Substitutions in a nanobody against the mundticin KS immunity protein

The target was the mundticin KS immunity protein from Streptococcus.

Target sequence: MVFWGKRRDEALIIIDDLLATLDNNVKINPLRQLLQSYHEELKNSGTSTPYILSRLNVDLSTVLVENAIHPTREQSAKLKELRALQNIRIL

Starting nanobody, numbered sequentially rather than by an antibody scheme: QVQLQESGGGLVQAGGSLRLSCAASGRTDSITNMGWFRQAPGKEREFVAAIRWSRGSTNYADSVKGRFTISRDNAKNTVYLQMNSLKPEDTAVYYCAALVERGGFLEYKYWGQGTQVTVSS

Predicted complex (target, then binder):
């Protein structure tokens, strides 16, 4: 098991949890597609996880505002956890 | 390749309880989560609850949190939705769905036929 992959693995779990709350609803489709795209990038990327998460955080803000998407309390908590991964210190 | 069968729906008085079951069969190795959705007449289908197949986490809609509990029986490939303190606004057709991974993408590909839950006042 590779310990420096923990941040990536945690991000994938959080994204899975968010995707598990999203139907194939047209209104939330832009959020779902964004999360699916970053899930794929994190799984397959040779790029460092912090750079991927930085882009995701910017794109999330844009998608939510542009589509008037209001996350539930649980979704907001998960998004907050996802954003916090940029600041996790190596143990 | 995955078949989902819901059961346990019915008529119940407000404040009552019901337990829904969803049995999964076929090729279940790609399932990452099982979810429950519901659709009331004239409304769009909405998320209710989901559970990670590996027991990693549960997620609930705000409207059911604290009243509904999703759980899994590993041996039976079955998920349950325990619905307590039912309200008339919980009246809907409840659907079980399987979230599957395909090429790094996750989507609810397989759906059951639905089971009616009716909560009378």
């Amino acid at each position: 098991m590779v310990f420096w992959g923990k941040r990536r693995d945690e991000a994938l779990i959080i994204i899975d949890d968010l995707l598990a709350t999203l139907d194939n609803n047209v209104k939330i489709n832009p959020l779902r597609q964004l999360l699916q795209s970053y899930h794929e990038e994190l799984k397959n990327s040779g790029t460092s996880t912090p750079y991927i998460l930085s882009r995701l955080n910017v794109d999330l803000s844009t998608v939510l505002v542009e589509n008037a998407i209001h996350p539930t309390r649980e979704q907001s908590a998960k998004l907050k956890e996802l954003r916090a991964l940029q600041n996790i210190r190596i143990l | 390749q995955v078949q989902l069968q819901e059961s346990g729906g019915g008529l119940v008085q407000a404040g009552g309880s019901l337990r829904l079951s969803c049995a999964a069969s076929g090729r279940t190795d790609s399932i990452t989560n099982m979810g429950w959705f519901r659709q009331a007449p004239g409304k769009e289908r909405e998320f209710v609850a989901a559970i990670r197949w590996s027991r990693g986490s549960t997620n609930y809609a705000d409207s059911v949190k604290g009243r509904f509990t999703i759980s899994r029986d590993n041996a039976k490939n079955t998920v349950y939705l325990q619905m307590n303190s039912l309200k008339p606004e919980d009246t809907a057709v409840y659907y079980c769905a399987a979230l599957v991974e395909r090429g790094g993408f996750l989507e609810y590909k397989y759906w059951g036929q639905g089971t009616q839950v009716t909560v009378s006042s």

Nothing was measured in a lab: every structure and every effect below was a computed prediction.

1. N59S, in the binder's CDR2, was predicted to boost binding over the start. The asparagine had rested against target T21, whereas the smaller serine only grazed target D17, T21, E74 and K78. Binder N33 gained a hydrogen bond to target D17, while binder R45 lost its salt bridge to target D23. A shorter side chain may have let this face settle more comfortably. This design became the reference, the running best on which further substitutions were made.

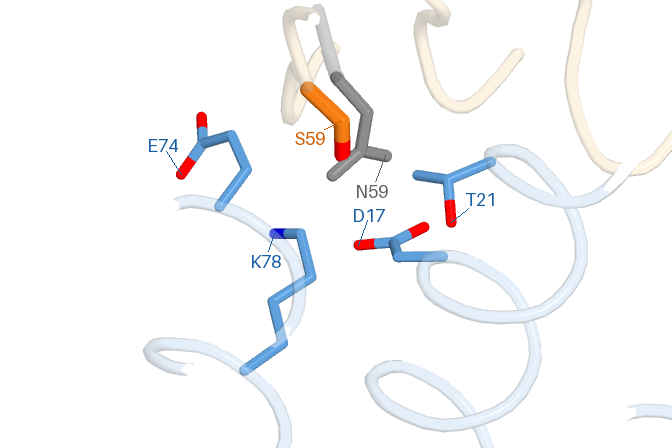
N59S is shown with the old side chain in gray, the new in orange, and target D17, T21, E74 and K78 in blue. Dashes in these pictures mark polar contacts in a single prediction; the discussion ignores those that don't recur across predictions.

2. G103D, in CDR3, was predicted to be harmful and was dropped. Both residues made only marginal contact with target E40. Elsewhere, the backbone of binder Y60 gained a hydrogen bond to target E74, and binder R52 stopped packing against target D16. Bringing a second carboxylate near target E40 may have caused repulsion.

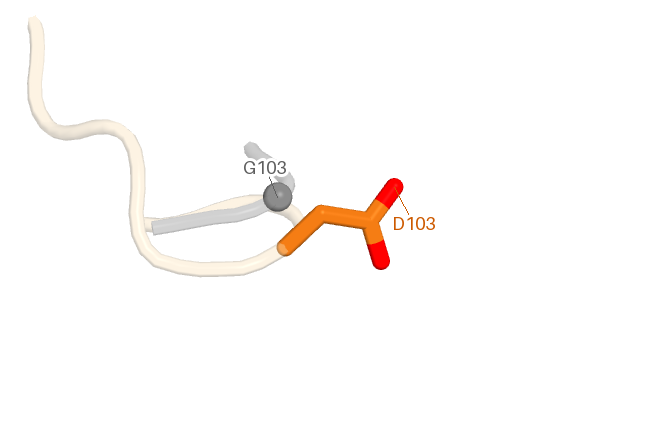
G103D is shown with no target residue close enough to draw.

3. G104S, in CDR3, was predicted to leave binding about the same, and the reference stood. The glycine's backbone hydrogen bond to target H39 gave way to serine packing against target E40, apparently an even trade.

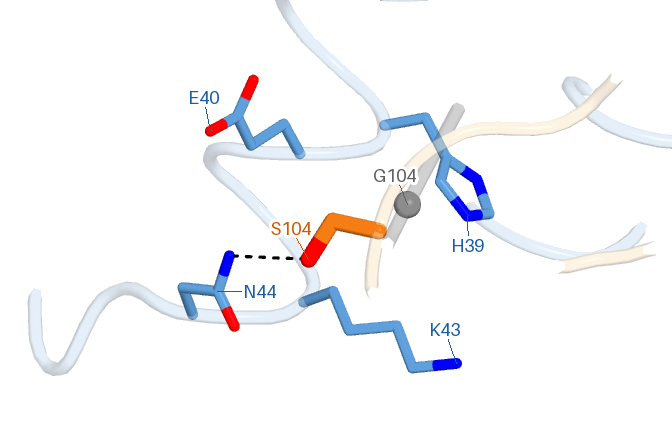
G104S is shown beside target H39, E40, K43 and N44.

4. With N33H, in CDR1, the nanobody was predicted to bind better. Histidine kept the hydrogen bond to target D17 and the contact with target A20, and also reached target D16. Its ring plausibly offered more packing surface while remaining polar. Binder R45 recovered its salt bridge, and binder R52 and Y60 gained hydrogen bonds to target I13 and E74 respectively, although R52 lost its packing against target D16. The reference now carried N33H and N59S.

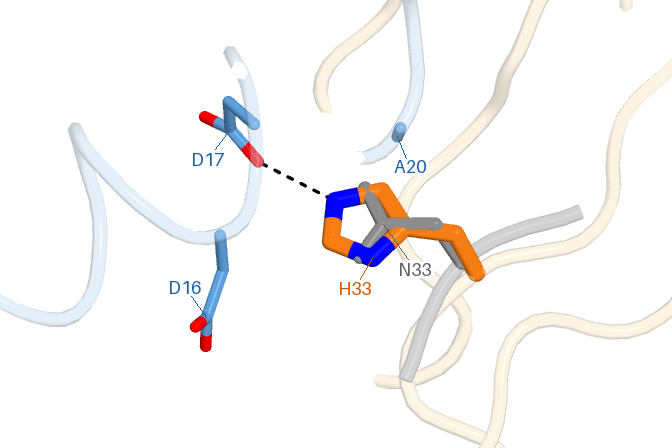
N33H is shown beside target D16, D17 and A20.

5. F105Y, in CDR3, was predicted to be harmless but no improvement, and was not kept. Tyrosine lay against target Q36, as phenylalanine had, and extended to target E40. Binder A50 gained packing against target A20 while binder R52 lost it against target I13. Either aromatic ring seemed to serve.

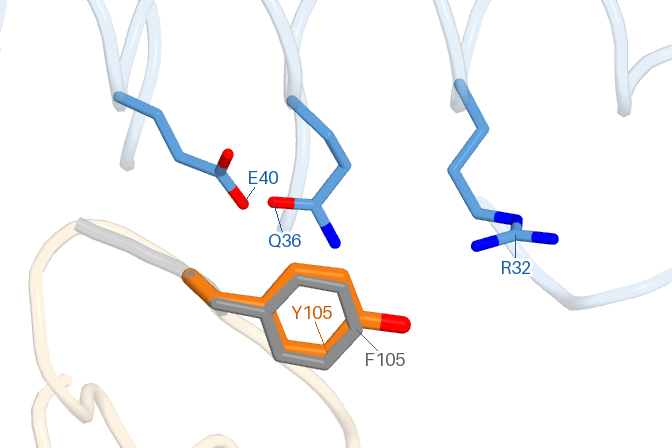
F105Y is shown with target R32, Q36 and E40.

6. G104H, in CDR3, made little difference to predicted binding, so glycine stayed. Like serine, histidine exchanged the backbone hydrogen bond to target H39 for contact with target E40. Binder E101 picked up a hydrogen bond to target H39, perhaps compensating.

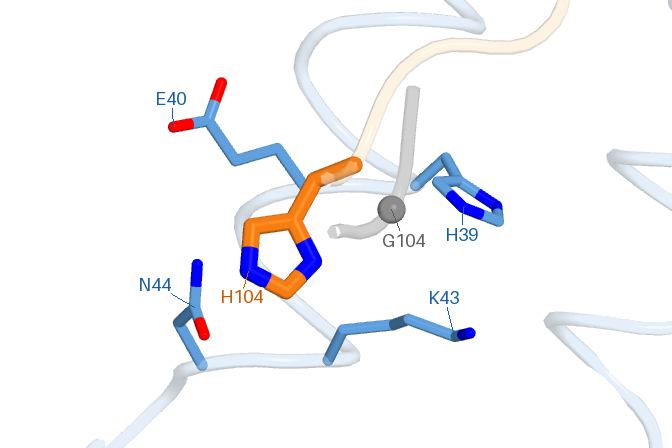
G104H is shown with target H39, E40, K43 and N44.

7. H33M in CDR1, with L99W and G104Q in CDR3, was predicted to diminish binding greatly and was discarded. The variant could not be placed reliably on the target. In the reference, binder H33 and L99 both pressed against target A20, and H33 hydrogen-bonded to target D17. Losing that bond or crowding the site with tryptophan could have been responsible, but the three substitutions were not separated.

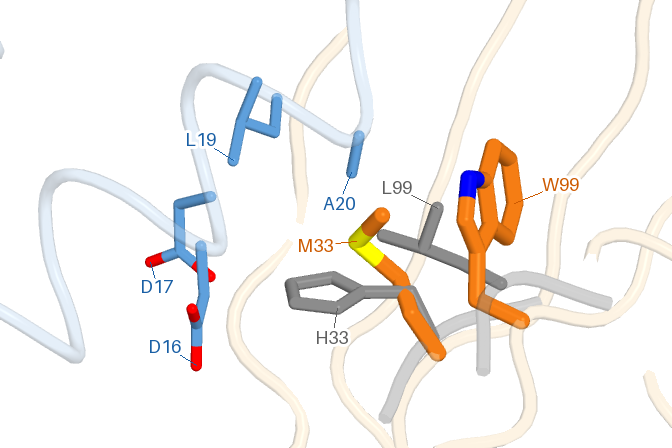
H33M and L99W are overlaid on the reference pose, near target D16, D17, L19 and A20.

8. A50L, in CDR2, was predicted to be very harmful, and alanine was retained. Its methyl group had lightly touched target A20, and with leucine no dependable binding arrangement emerged. There was probably too little room against the target helix for a larger, branched side chain.

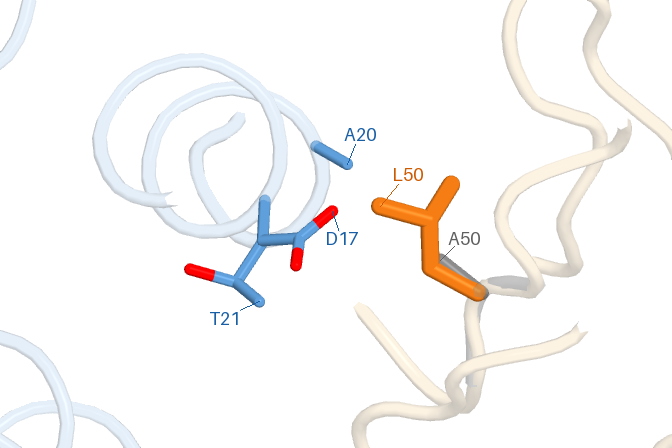
A50L is overlaid on the reference pose, near target D17, A20 and T21.

9. R52Y, in CDR2, gave a variant predicted to bind far worse, which was set aside. Arginine had formed salt bridges with target D16 and D17 and a hydrogen bond to the backbone of target I13. Tyrosine kept only the packing against I13, where binder R55 joined it. A neutral ring apparently could not replace a positive charge at this acidic patch.

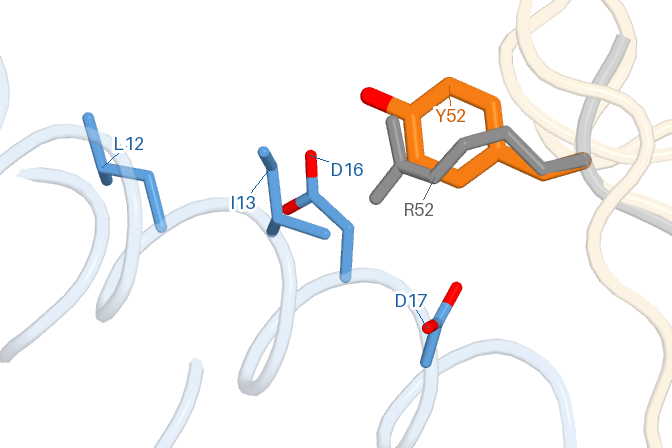
R52Y is shown beside target L12, I13, D16 and D17.

10. S59E, in CDR2, was predicted to diminish binding sharply and was not kept. The nanobody adopted a different pose, with the glutamate against target K6. Serine had sat near target D17 and E74, so a longer, negative side chain may have been both cramped and repelled at the original site.

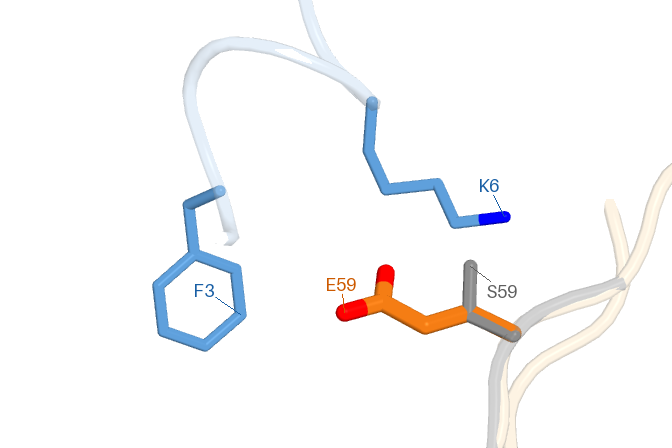
S59E is shown near target F3 and K6, with the reference binder overlaid on the variant's pose.

11. H33V, in CDR1, was predicted to be strongly harmful, and histidine stayed. Valine still touched target A20 but lost the contact with target D16 and the hydrogen bond to target D17. Among other shifts, binder R52 moved from target I13 to D16. Asparagine and histidine had both bonded to D17, suggesting that nonpolar contact alone was insufficient here.

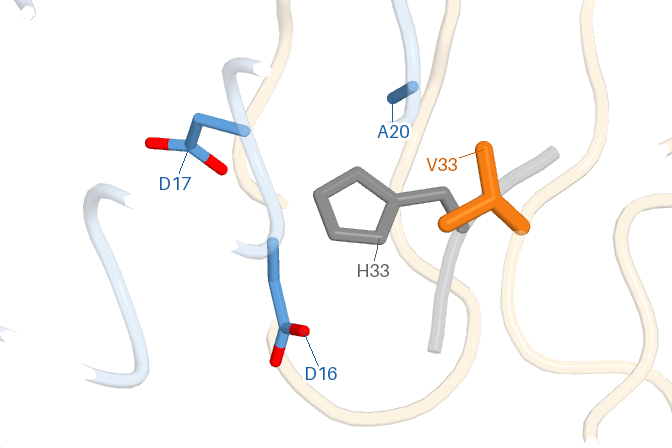
H33V is shown with target D16, D17 and A20.

12. E101K, L106A and Y108I, all in CDR3, were together predicted to be very harmful and were dropped. No trustworthy complex was obtained. In the reference, binder E101 had paired with target K43, binder L106 had nestled among target D16, L19 and H39, and binder Y108 had hydrogen-bonded to the backbone of target A20. The charge reversal, the lost bulk and the lost phenol group could each have contributed.

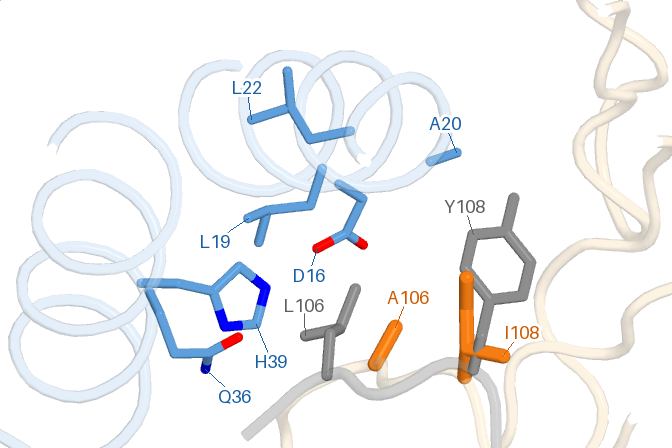
Y108I and L106A are overlaid on the reference pose, near target D16, L19, A20, L22, Q36 and H39.

13. G103N, G104S and E107T, all in CDR3, were together predicted to boost binding, and all three entered the reference. Binder S104 gave up glycine's backbone bond to target H39, but lay against target E40 and K43 and hydrogen-bonded to target N44. Binder N103 made no lasting contact, and T107 only brushed target Q36. Binder E101 gained a bond to target H39 and binder A50 closed on target A20, while binder R52 lost its salt bridge to target D16. Serine alone had been neutral in step 3, on an earlier reference, so the gain could not be assigned to it.

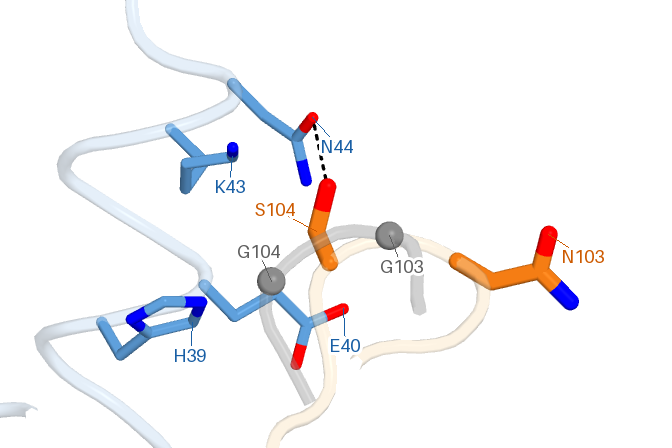
G104S and G103N are shown with target H39, E40, K43 and N44.

14. With R55L in CDR2, plus E101N and F105L in CDR3, the nanobody was predicted to bind worse, and the reference stood. Binder L55 made firmer contact with target I13, but N101 lost the links to target H39 and K43, and L105 scarcely reached target Q36. Binder S104 also lost its bond to target N44. New polar contacts from CDR2 to target D16, D17 and K78 apparently did not offset these losses.

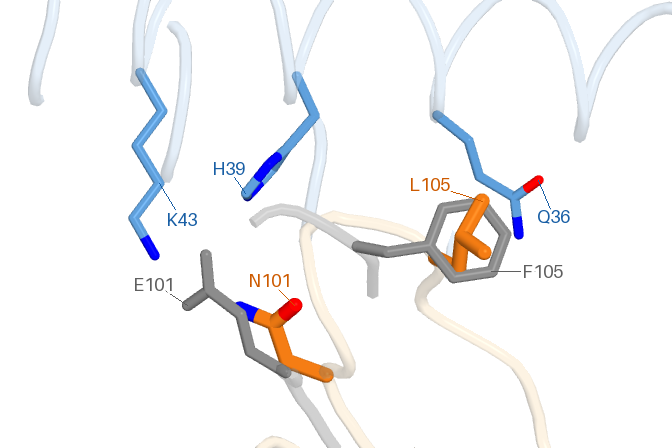
E101N and F105L are shown with target Q36, H39 and K43.

15. R55Y, in CDR2, was predicted to be harmless, with no gain to carry forward. Arginine and tyrosine each only skimmed target I13, which suggested a peripheral position with little need for charge.

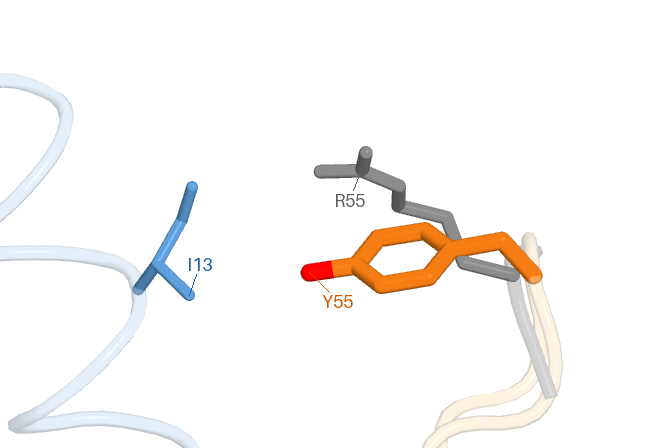
R55Y is shown beside target I13.

16. S104I, in CDR3, was predicted to diminish binding severely, so serine stayed. Isoleucine touched target E40 but lost the contact with target K43 and the hydrogen bond to target N44, and binder A50 eased off target A20. Histidine had been tolerated on an earlier reference, so isoleucine's branching or lack of polarity seemed a likelier cause than size alone.

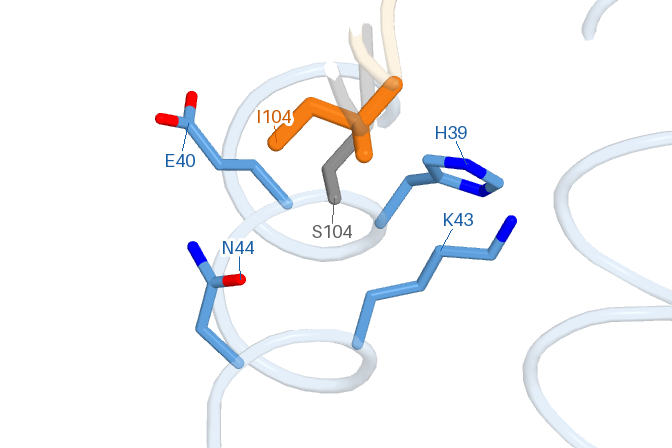
S104I is shown with target H39, E40, K43 and N44.

17. E101S, in CDR3, was predicted to be harmful and was not kept. Glutamate had bridged to target K43 and hydrogen-bonded to target H39, whereas serine held no stable contact. Binder S104 switched its hydrogen bonding from target N44 to H39, and binder R52 regained its salt bridge to target D16. This single substitution supported the inference that the long acidic side chain had also mattered in step 14.

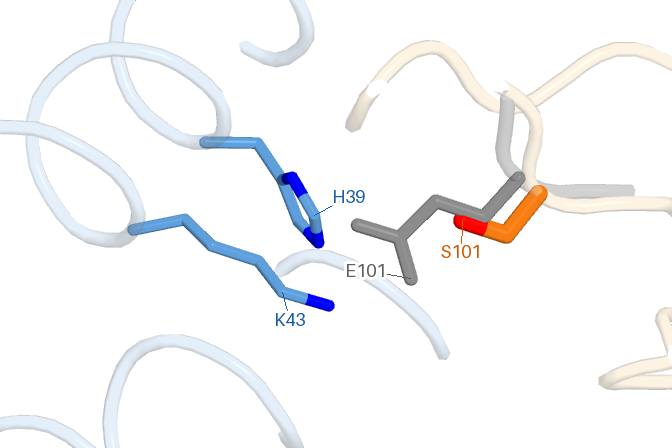
E101S is shown beside target H39 and K43.

18. R52K and R55S in CDR2, with Y108H in CDR3, gave a variant predicted to bind far worse, and none was kept. Its placement on the target was uncertain. Lysine preserved the charge but lacked the guanidinium group suited to bonding with both target I13 and D17, and histidine may have been too short to reach the backbone of target A20. No single cause was isolated.

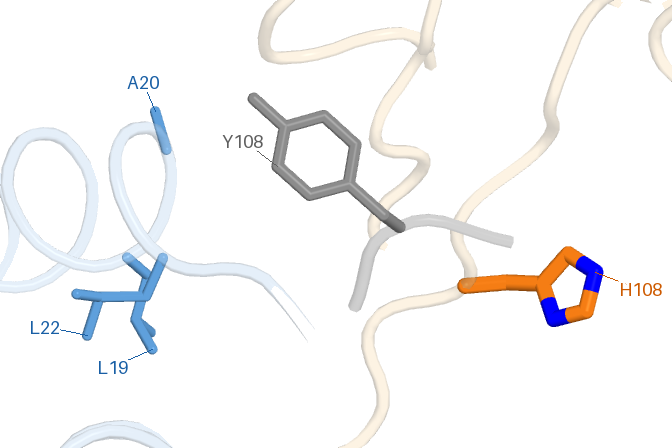
Y108H is overlaid on the reference pose, near target L19, A20 and L22.

19. H33R, in CDR1, was predicted to be very harmful, leaving the reference unchanged. No reliable pose remained to explain the result. Although target D16 and D17 might seem to invite a positive charge, arginine was probably too long for the space that histidine had filled beside target A20.

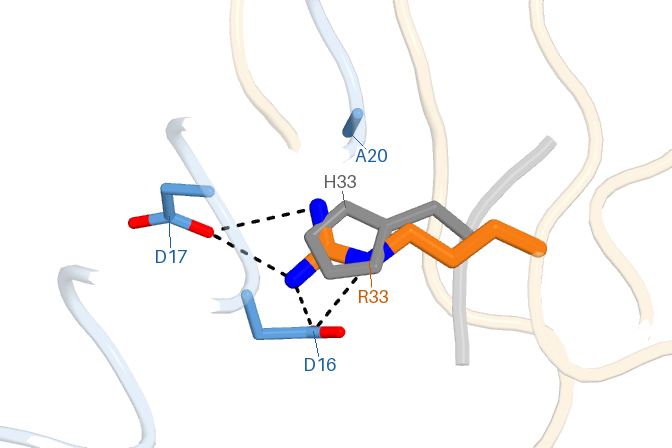
H33R is overlaid on the reference pose, near target D16, D17 and A20.

The best design came from step 13. It carried N33H, N59S, G103N, G104S and E107T, had a confidently modelled interface, and was predicted to bind far better than the start.

Final sequence: QVQLQESGGGLVQAGGSLRLSCAASGRTDSITHMGWFRQAPGKEREFVAAIRWSRGSTSYADSVKGRFTISRDNAKNTVYLQMNSLKPEDTAVYYCAALVERNSFLTYKYWGQGTQVTVSS

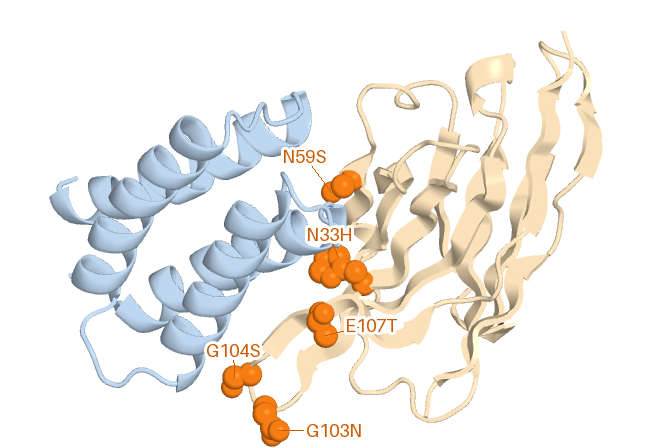
The whole final complex is shown with the target in pale blue, the binder in pale orange, and side chains that differ from the start as orange spheres.

Against the target helix running through I13, D16, D17 and A20, the predictions favored close fit and polar partners: histidine at binder position 33, arginine at 52, and small residues at 50 and 59. Binder L99 and Y108 covered target A20, and binder L106 sat between target L19 and H39, although none of these three was varied alone.

Along target H39 to N44, the predictions favored glutamate at binder position 101 and, in the company of N103 and T107, a small hydrogen-bonding serine at 104. Position 105 accepted phenylalanine or tyrosine, and 55 accepted arginine or tyrosine. The binder's framework was never varied, but F37, E44, R45 and F47 met target T21 to N25, and binder Y60, D62 and K65 met target T72 to E74.

In the binder, the predictions argued against added bulk at 50, acidic residues at 59 or 103, valine or arginine at 33, isoleucine at 104, and removing the charge from 52 or 101.